Changing a minibinder against a Corallococcus PEP-CTERM protein

The surface this binder covered was a stretch of beta strands, with glutamate-bearing loops at its edges and a helix nearby. It belongs to a PEP-CTERM sorting domain-containing protein from Corallococcus, and the target sequence may be just one domain of it. The binder had 74 residues and two helices, the second making most of the contacts. Structures and outcomes here were all computed, with each effect taken from a model's interface score and none confirmed by experiment.

Target sequence: MADAGYRSIEVSVVNNTQATLNVRTATITGVDTGWIDGEQATVGEPIEQYAGALWGVSTDNPAATAGATVHLSGFGNVPVAIDFRNDQFGTSTVNATGNDKIRTSVGQLQTSDPNHTIFQVELLPAQTIAHTQALALRGVGGIAGLLAAHKKDK

Starting binder: GPPGPGASGAERRAYDARMRAKMRAILRPQLADVEAQIPQARREADAGSDVGLMRKYMLRRRKHDLRVAIRLNA

Modelled complex:
């Protein structure tokens, strides 16, 4: 993982929908802000069904907001919009706007340092969350489940 | 071992950093293994294998979960 500067915000995006989504636009919205190495949202980047992406922006300027907006197309009537920012006061905001076929759910994964925040955005079928939750639950225990499986395989 | 009850903040931060580094060392080979398996699972799915399709989906999600886990331990 690359240097996260003085202030950063990162989003893990999980595609639990039935279709591949693609980055249609990706725009940095903060001053003095750049993509974290290895965490840039790139136009044309696919997020395949049940796959994910990790995007992040950072700034070395203590007075700057670190932020970006990414639009994802390929499923539904308009692109999904994901706007994420961490302002100079360490207040992070993630707004994920779905469409007619995609619902969004946002949660924070890392809360210990307000200057370096990490969120997860789940993209889910709009018609029923129960079906998608059942499929996503095959990944229940993400980090913990992977660690348990590792111990048994040794 | 873990720092004792009288440990300084610097000692605690150093211990935490070592534990995160150990976790990353465990996770990175698993990520590499998952990444190596994806092309074959994709080929099996493209050939019509139901097992291959389910394995492809599982590997995609595991790849992403591993990337996030490594980042959380940076």

Each variant was built on the working design, the best one so far, and compared with it. All changes were to the binder.

M23G+H64I was predicted to be strongly deleterious, and the model could not place the binder with confidence. H64, in the second helix, had hydrogen-bonded to target S12 and rested against target G52 and A53, while M23, in the first, had no lasting contact. Isoleucine cannot make that bond and glycine tends to weaken helices, so either change could have been responsible.

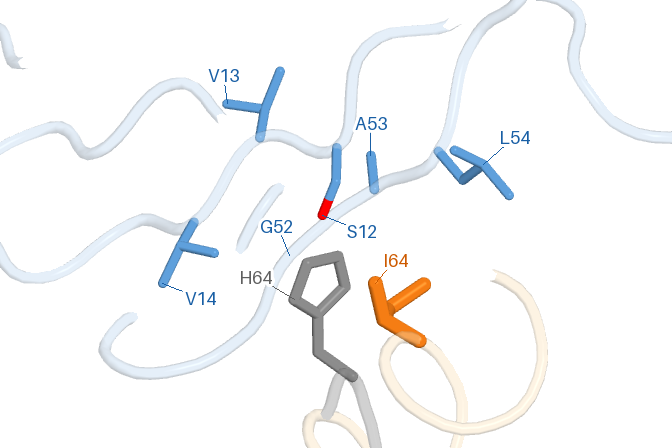
H64I with target S12, G52, A53 and L54, showing the old side chain in gray, the new one in orange and target residues in blue. Here and below, any dashes link polar atoms that lie close in one sampled model; the text goes by what most predictions agree on, which may be fewer bonds.

A47Q+R60L was superior by the score and became the working design. Position 47, in the first helix, stayed clear of the target. R60, in the second, had formed a salt bridge with target E48 and a hydrogen bond to the backbone of target Q49. Leucine gave up both but still lay against target E48 and A51. The binder settled differently, with its R42 now pairing with target E48 and its R71 gaining target E39. Position 60 may suit a nonpolar side chain, though neither change was tested alone.

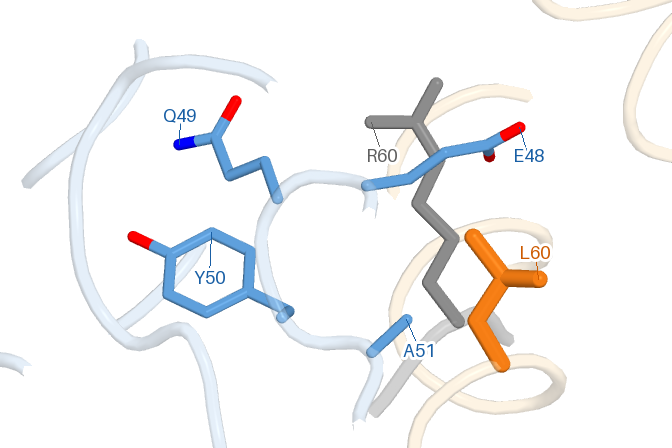
R60L beside target E48, Q49 and A51.

V68S+R71K was far inferior by the score, leaving no reliable placement. Toward the end of the second helix, V68 had grazed target S12 and L109, and R71 had formed salt bridges with target E10 and E39. Lysine keeps the charge, so suspicion might fall on the polar serine, but the pair could not be separated.

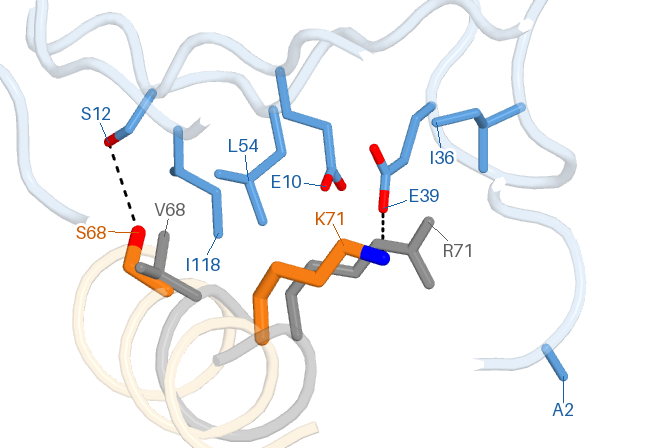
R71K and V68S near target E10, S12, E39 and L54.

R42K+H64L was predicted to be neutral, so the working design stayed. Lysine at 42, in the first helix, lost the salt bridge to target E48, which binder K56 picked up. Leucine at 64 lost the hydrogen bond to target S12 but lay against target G52, A53 and L54. That bond was evidently dispensable in this combination.

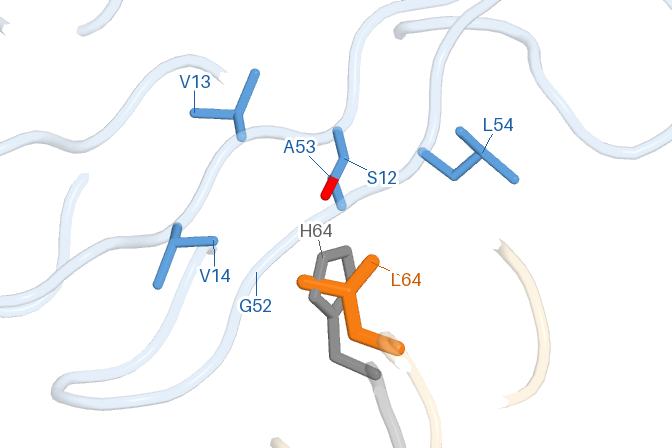
H64L with target S12, G52, A53 and L54.

The prediction for R42H+R61F was strongly deleterious. Histidine at 42 hardly reached target E48, and binder K56 again stepped in. R61, midway along the second helix, had touched target V14 and hydrogen-bonded to the backbone of target A136, whereas phenylalanine leaned on target R138. Losing polar contacts from two arginines at once may explain the drop.

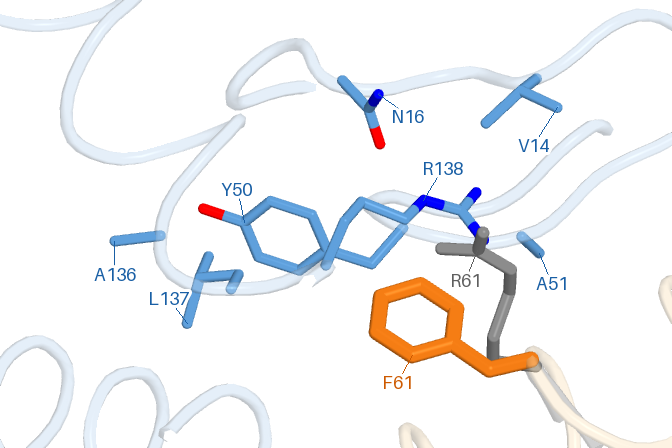
R61F among target V14, Y50, A136 and R138.

M54Y+R71V came out about level by the score and was not kept. Binder M54, early in the second helix, had touched L147 in the target's helix, and tyrosine made no lasting contact. Valine at 71 gave up the salt bridges to target E10 and E39 and met target I118 instead. This new nonpolar contact, or the bridge gained between binder K56 and target E48, may have offset the losses.

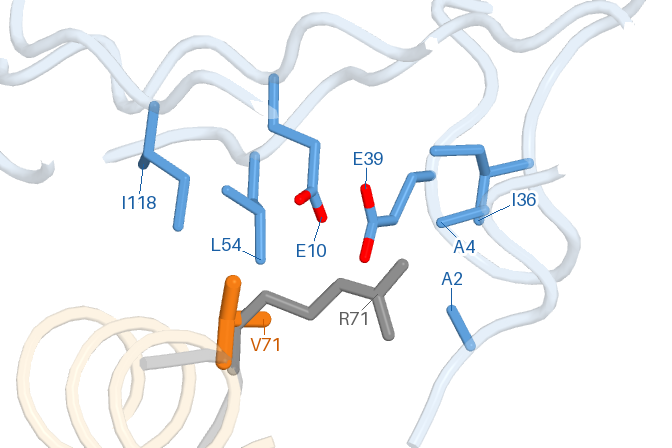
R71V near target E10, E39, L54 and I118.

R71E was inferior by the score. Glutamate still lay against target E10 and L54, but it put a negative charge close to target E10 and E39. Since uncharged valine had been tolerated in the previous pair, repulsion seems a likelier cause than the missing bridges alone.

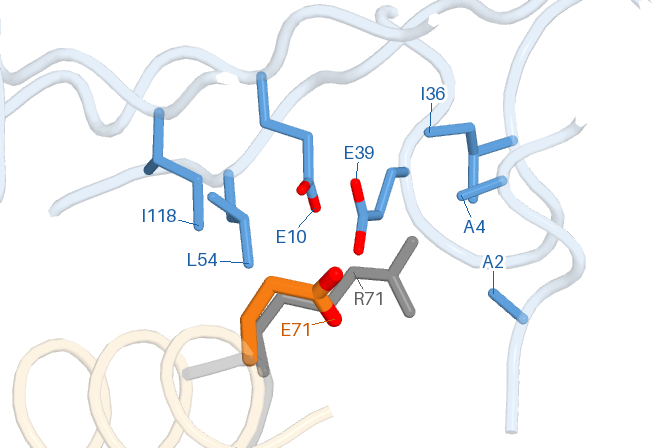
R71E with target E10, E39 and L54.

R67Q+R71K was predicted to be deleterious. Lysine at 71 preserved both salt bridges, while glutamine, one helical turn earlier, lost the hydrogen bond from R67 to the backbone of target G38. The binder also moved on the surface. The missing bond is a plausible cause, though the lysine may have contributed.

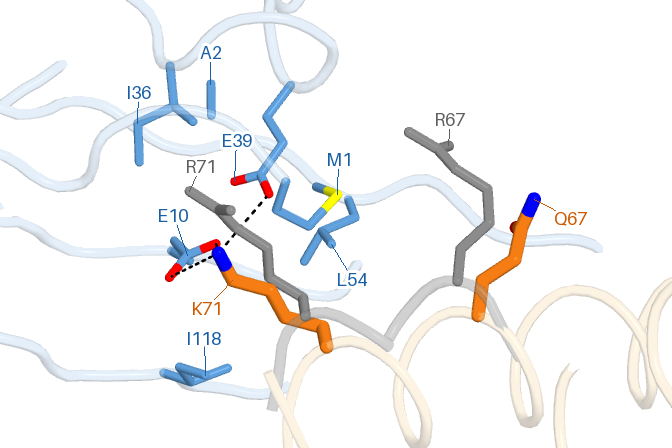
R71K and R67Q with target E10, E39 and L54.

By the score, R42Q+Y57L was inferior. Y57, in the second helix, had lain against target Q49 and Y50 and hydrogen-bonded to the former, but leucine only brushed them. Uncharged glutamine at 42 could not keep the salt bridge to target E48. Both sites loosened, leaving the blame unassigned.

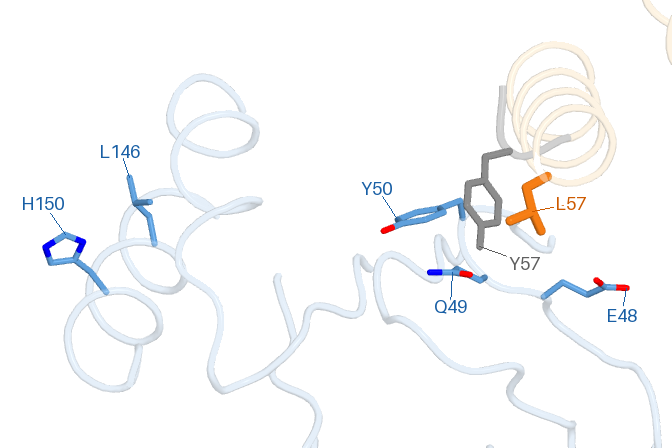
Y57L beside target Q49 and Y50.

L60H on its own was predicted to be deleterious. Histidine touched target E48 and A51 just as leucine had, so the contacts did not explain the result. A flat, polar ring may simply fit less well against the alanine.

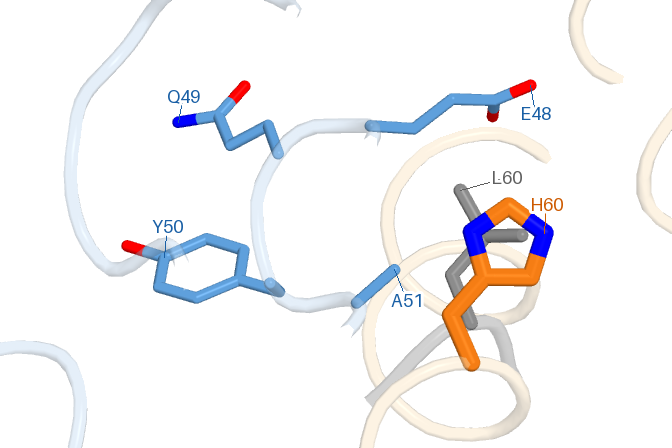
L60H against target E48 and A51.

R42K, this time alone, was inferior by the score. Lysine made only glancing contact with target E48, and the replacement bridge from binder K56 did not rescue it. Arginine's longer reach probably mattered, beyond its charge. This also suggested that H64L had offset a loss in the earlier neutral pair.

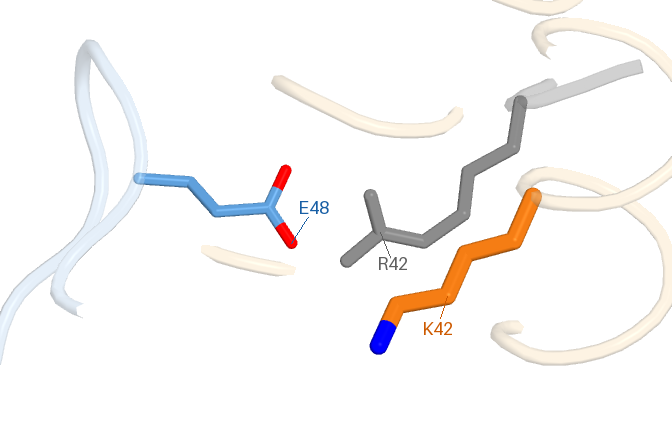
R42K next to target E48.

D50I+R67W was predicted to be highly deleterious. Binder position 50, early in the second helix, had no stable target contact before or after. Tryptophan at 67 traded the hydrogen bond to target G38 for contact with target L54, and the binder shifted. Both replacements of R67 thus lost that bond and fared poorly, although each came with a second change.

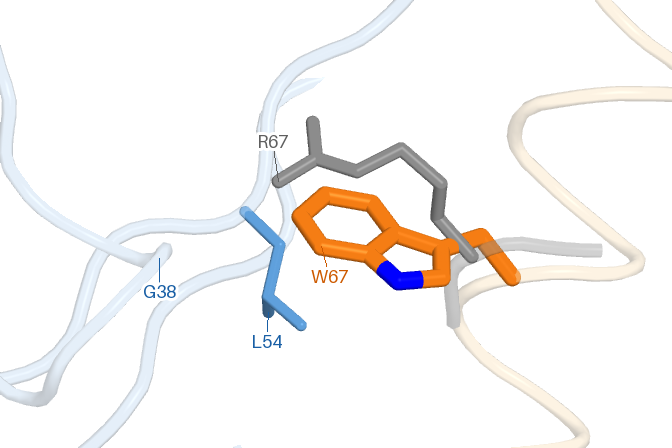
R67W near target G38 and L54.

H64M proved far inferior by the score. Methionine touched target S12, G52, A53 and L54 without the hydrogen bond to the serine, and binder L60 lost contact with target E48. Leucine had been tolerated without that bond, so the longer, more flexible side chain may have sat badly on the strands. The contacts did not account for so large a drop.

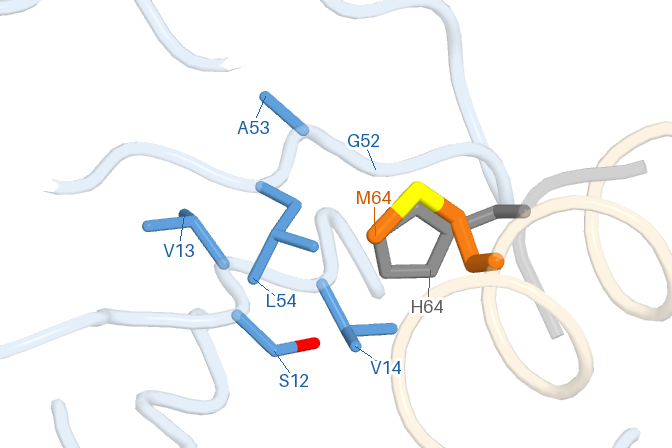
H64M over target S12, G52, A53 and L54.

V68F was predicted to be severely deleterious, and no trustworthy binding arrangement emerged. Valine had only skimmed target S12 and L109, but light contact need not mean spare room. A phenyl ring may have been too bulky to fit between the binder's helix and the target.

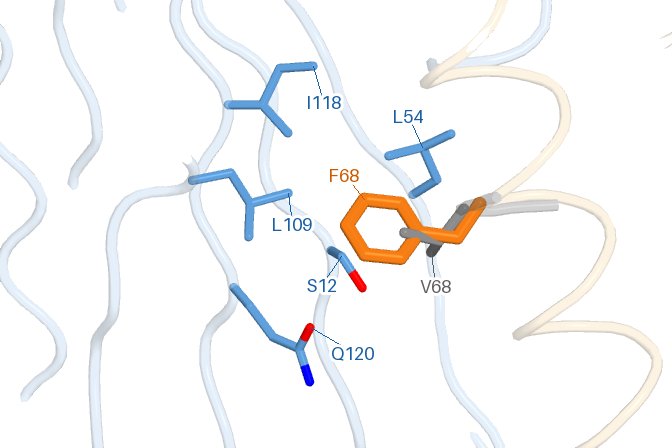
V68F with target S12, L54 and L109.

Y57I was predicted to be beneficial and was carried forward as the working design. Isoleucine lost the hydrogen bond to target Q49 but stayed against target Q49 and Y50, which leucine had scarcely done. Binder R61 left target V14 and gained a hydrogen bond to the backbone of target Y50, binder H64 gained one to the backbone of target A53, and binder K56 paired with target E48. The compact, branched side chain may have let the helix seat more closely.

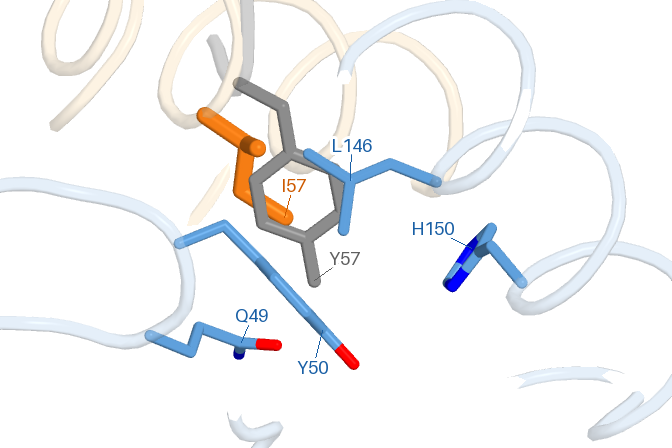
Y57I beside target Q49 and Y50.

R42S+L72N was much inferior by the score, with the binder's position left uncertain. R42 had bridged to target E48, and L72, at the end of the second helix, had rested on target L109. Serine cannot form that bridge and asparagine is a poor partner for leucine, so both changes may have hurt.

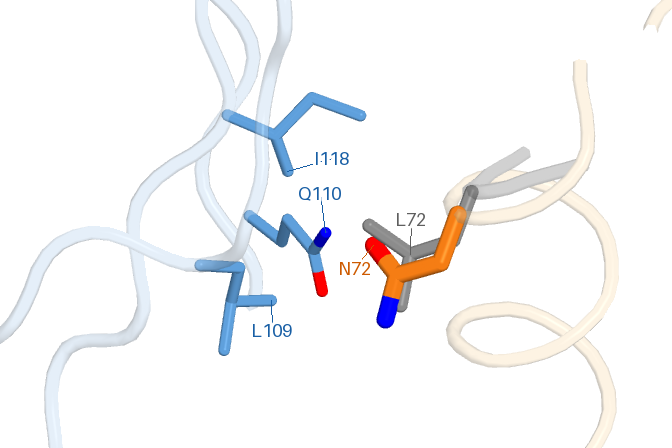
L72N, laid onto the working design's pose, near target L109, Q110 and I118.

For R42T, the prediction was deleterious. Short, uncharged threonine lost touch with target E48, and binder L60 came away from target A51. Although binder K56 already bridged the same glutamate in the working design, R42 apparently still contributed.

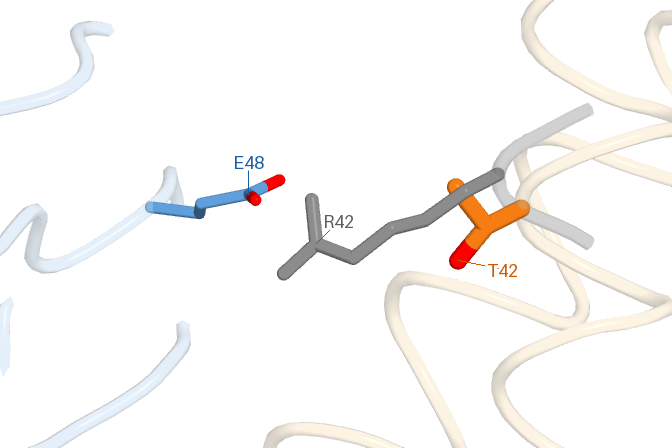
R42T and target E48.

R61E was far inferior by the score. Arginine had hydrogen-bonded to target N16 and the backbone of target Y50. Glutamate lost both bonds, merely touching the tyrosine and forming a salt bridge with target R138, while binder H64 lost its bond to target A53. Like phenylalanine earlier, it engaged target R138, which seemed a poor substitute for arginine's hydrogen bonds.

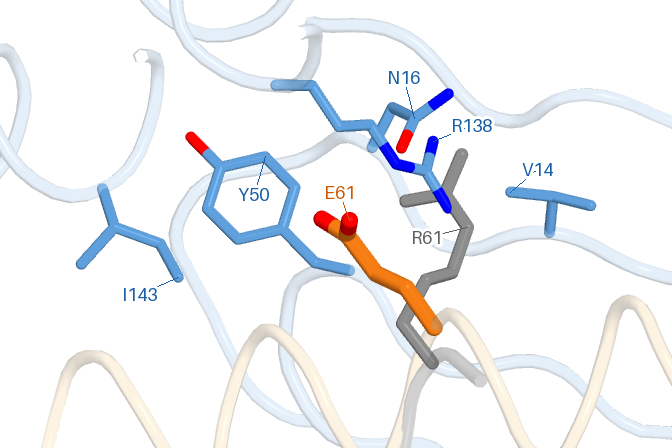
R61E among target N16, Y50 and R138.

The best design overall carried A47Q+Y57I+R60L. It was far superior to the start by the score, and its interface was predicted with confidence.

Final binder: GPPGPGASGAERRAYDARMRAKMRAILRPQLADVEAQIPQARREADQGSDVGLMRKIMLLRRKHDLRVAIRLNA

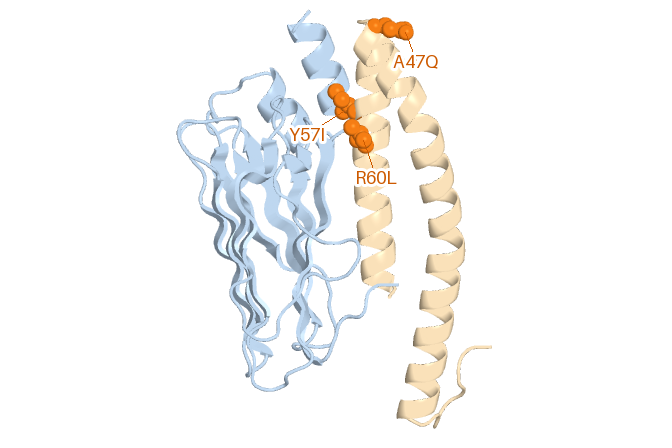
The final complex, with the target in pale blue, the binder in pale orange and side chains that differ from the start as orange spheres.

The predictions favor a binder helix with compact nonpolar side chains at its center: isoleucine at 57 against target Q49 and Y50, and leucine at 60 against target E48 and A51. Around them they favor arginine at 42 for target E48, at 61 for target N16 and the Y50 backbone, and, less certainly, at 67 for the target G38 backbone. Histidine at 64 suits target S12, G52 and A53, with leucine a possible alternative. Arginine at 71 matches target E10 and E39, though valine was tolerated in one pair. Valine at 68 and leucine at 72, near target L109, are best left in place. The predictions argue against glutamate at 61 or 71, histidine at 60, methionine at 64, a bulky ring at 68, and shorter substitutes for arginine at 42, even lysine.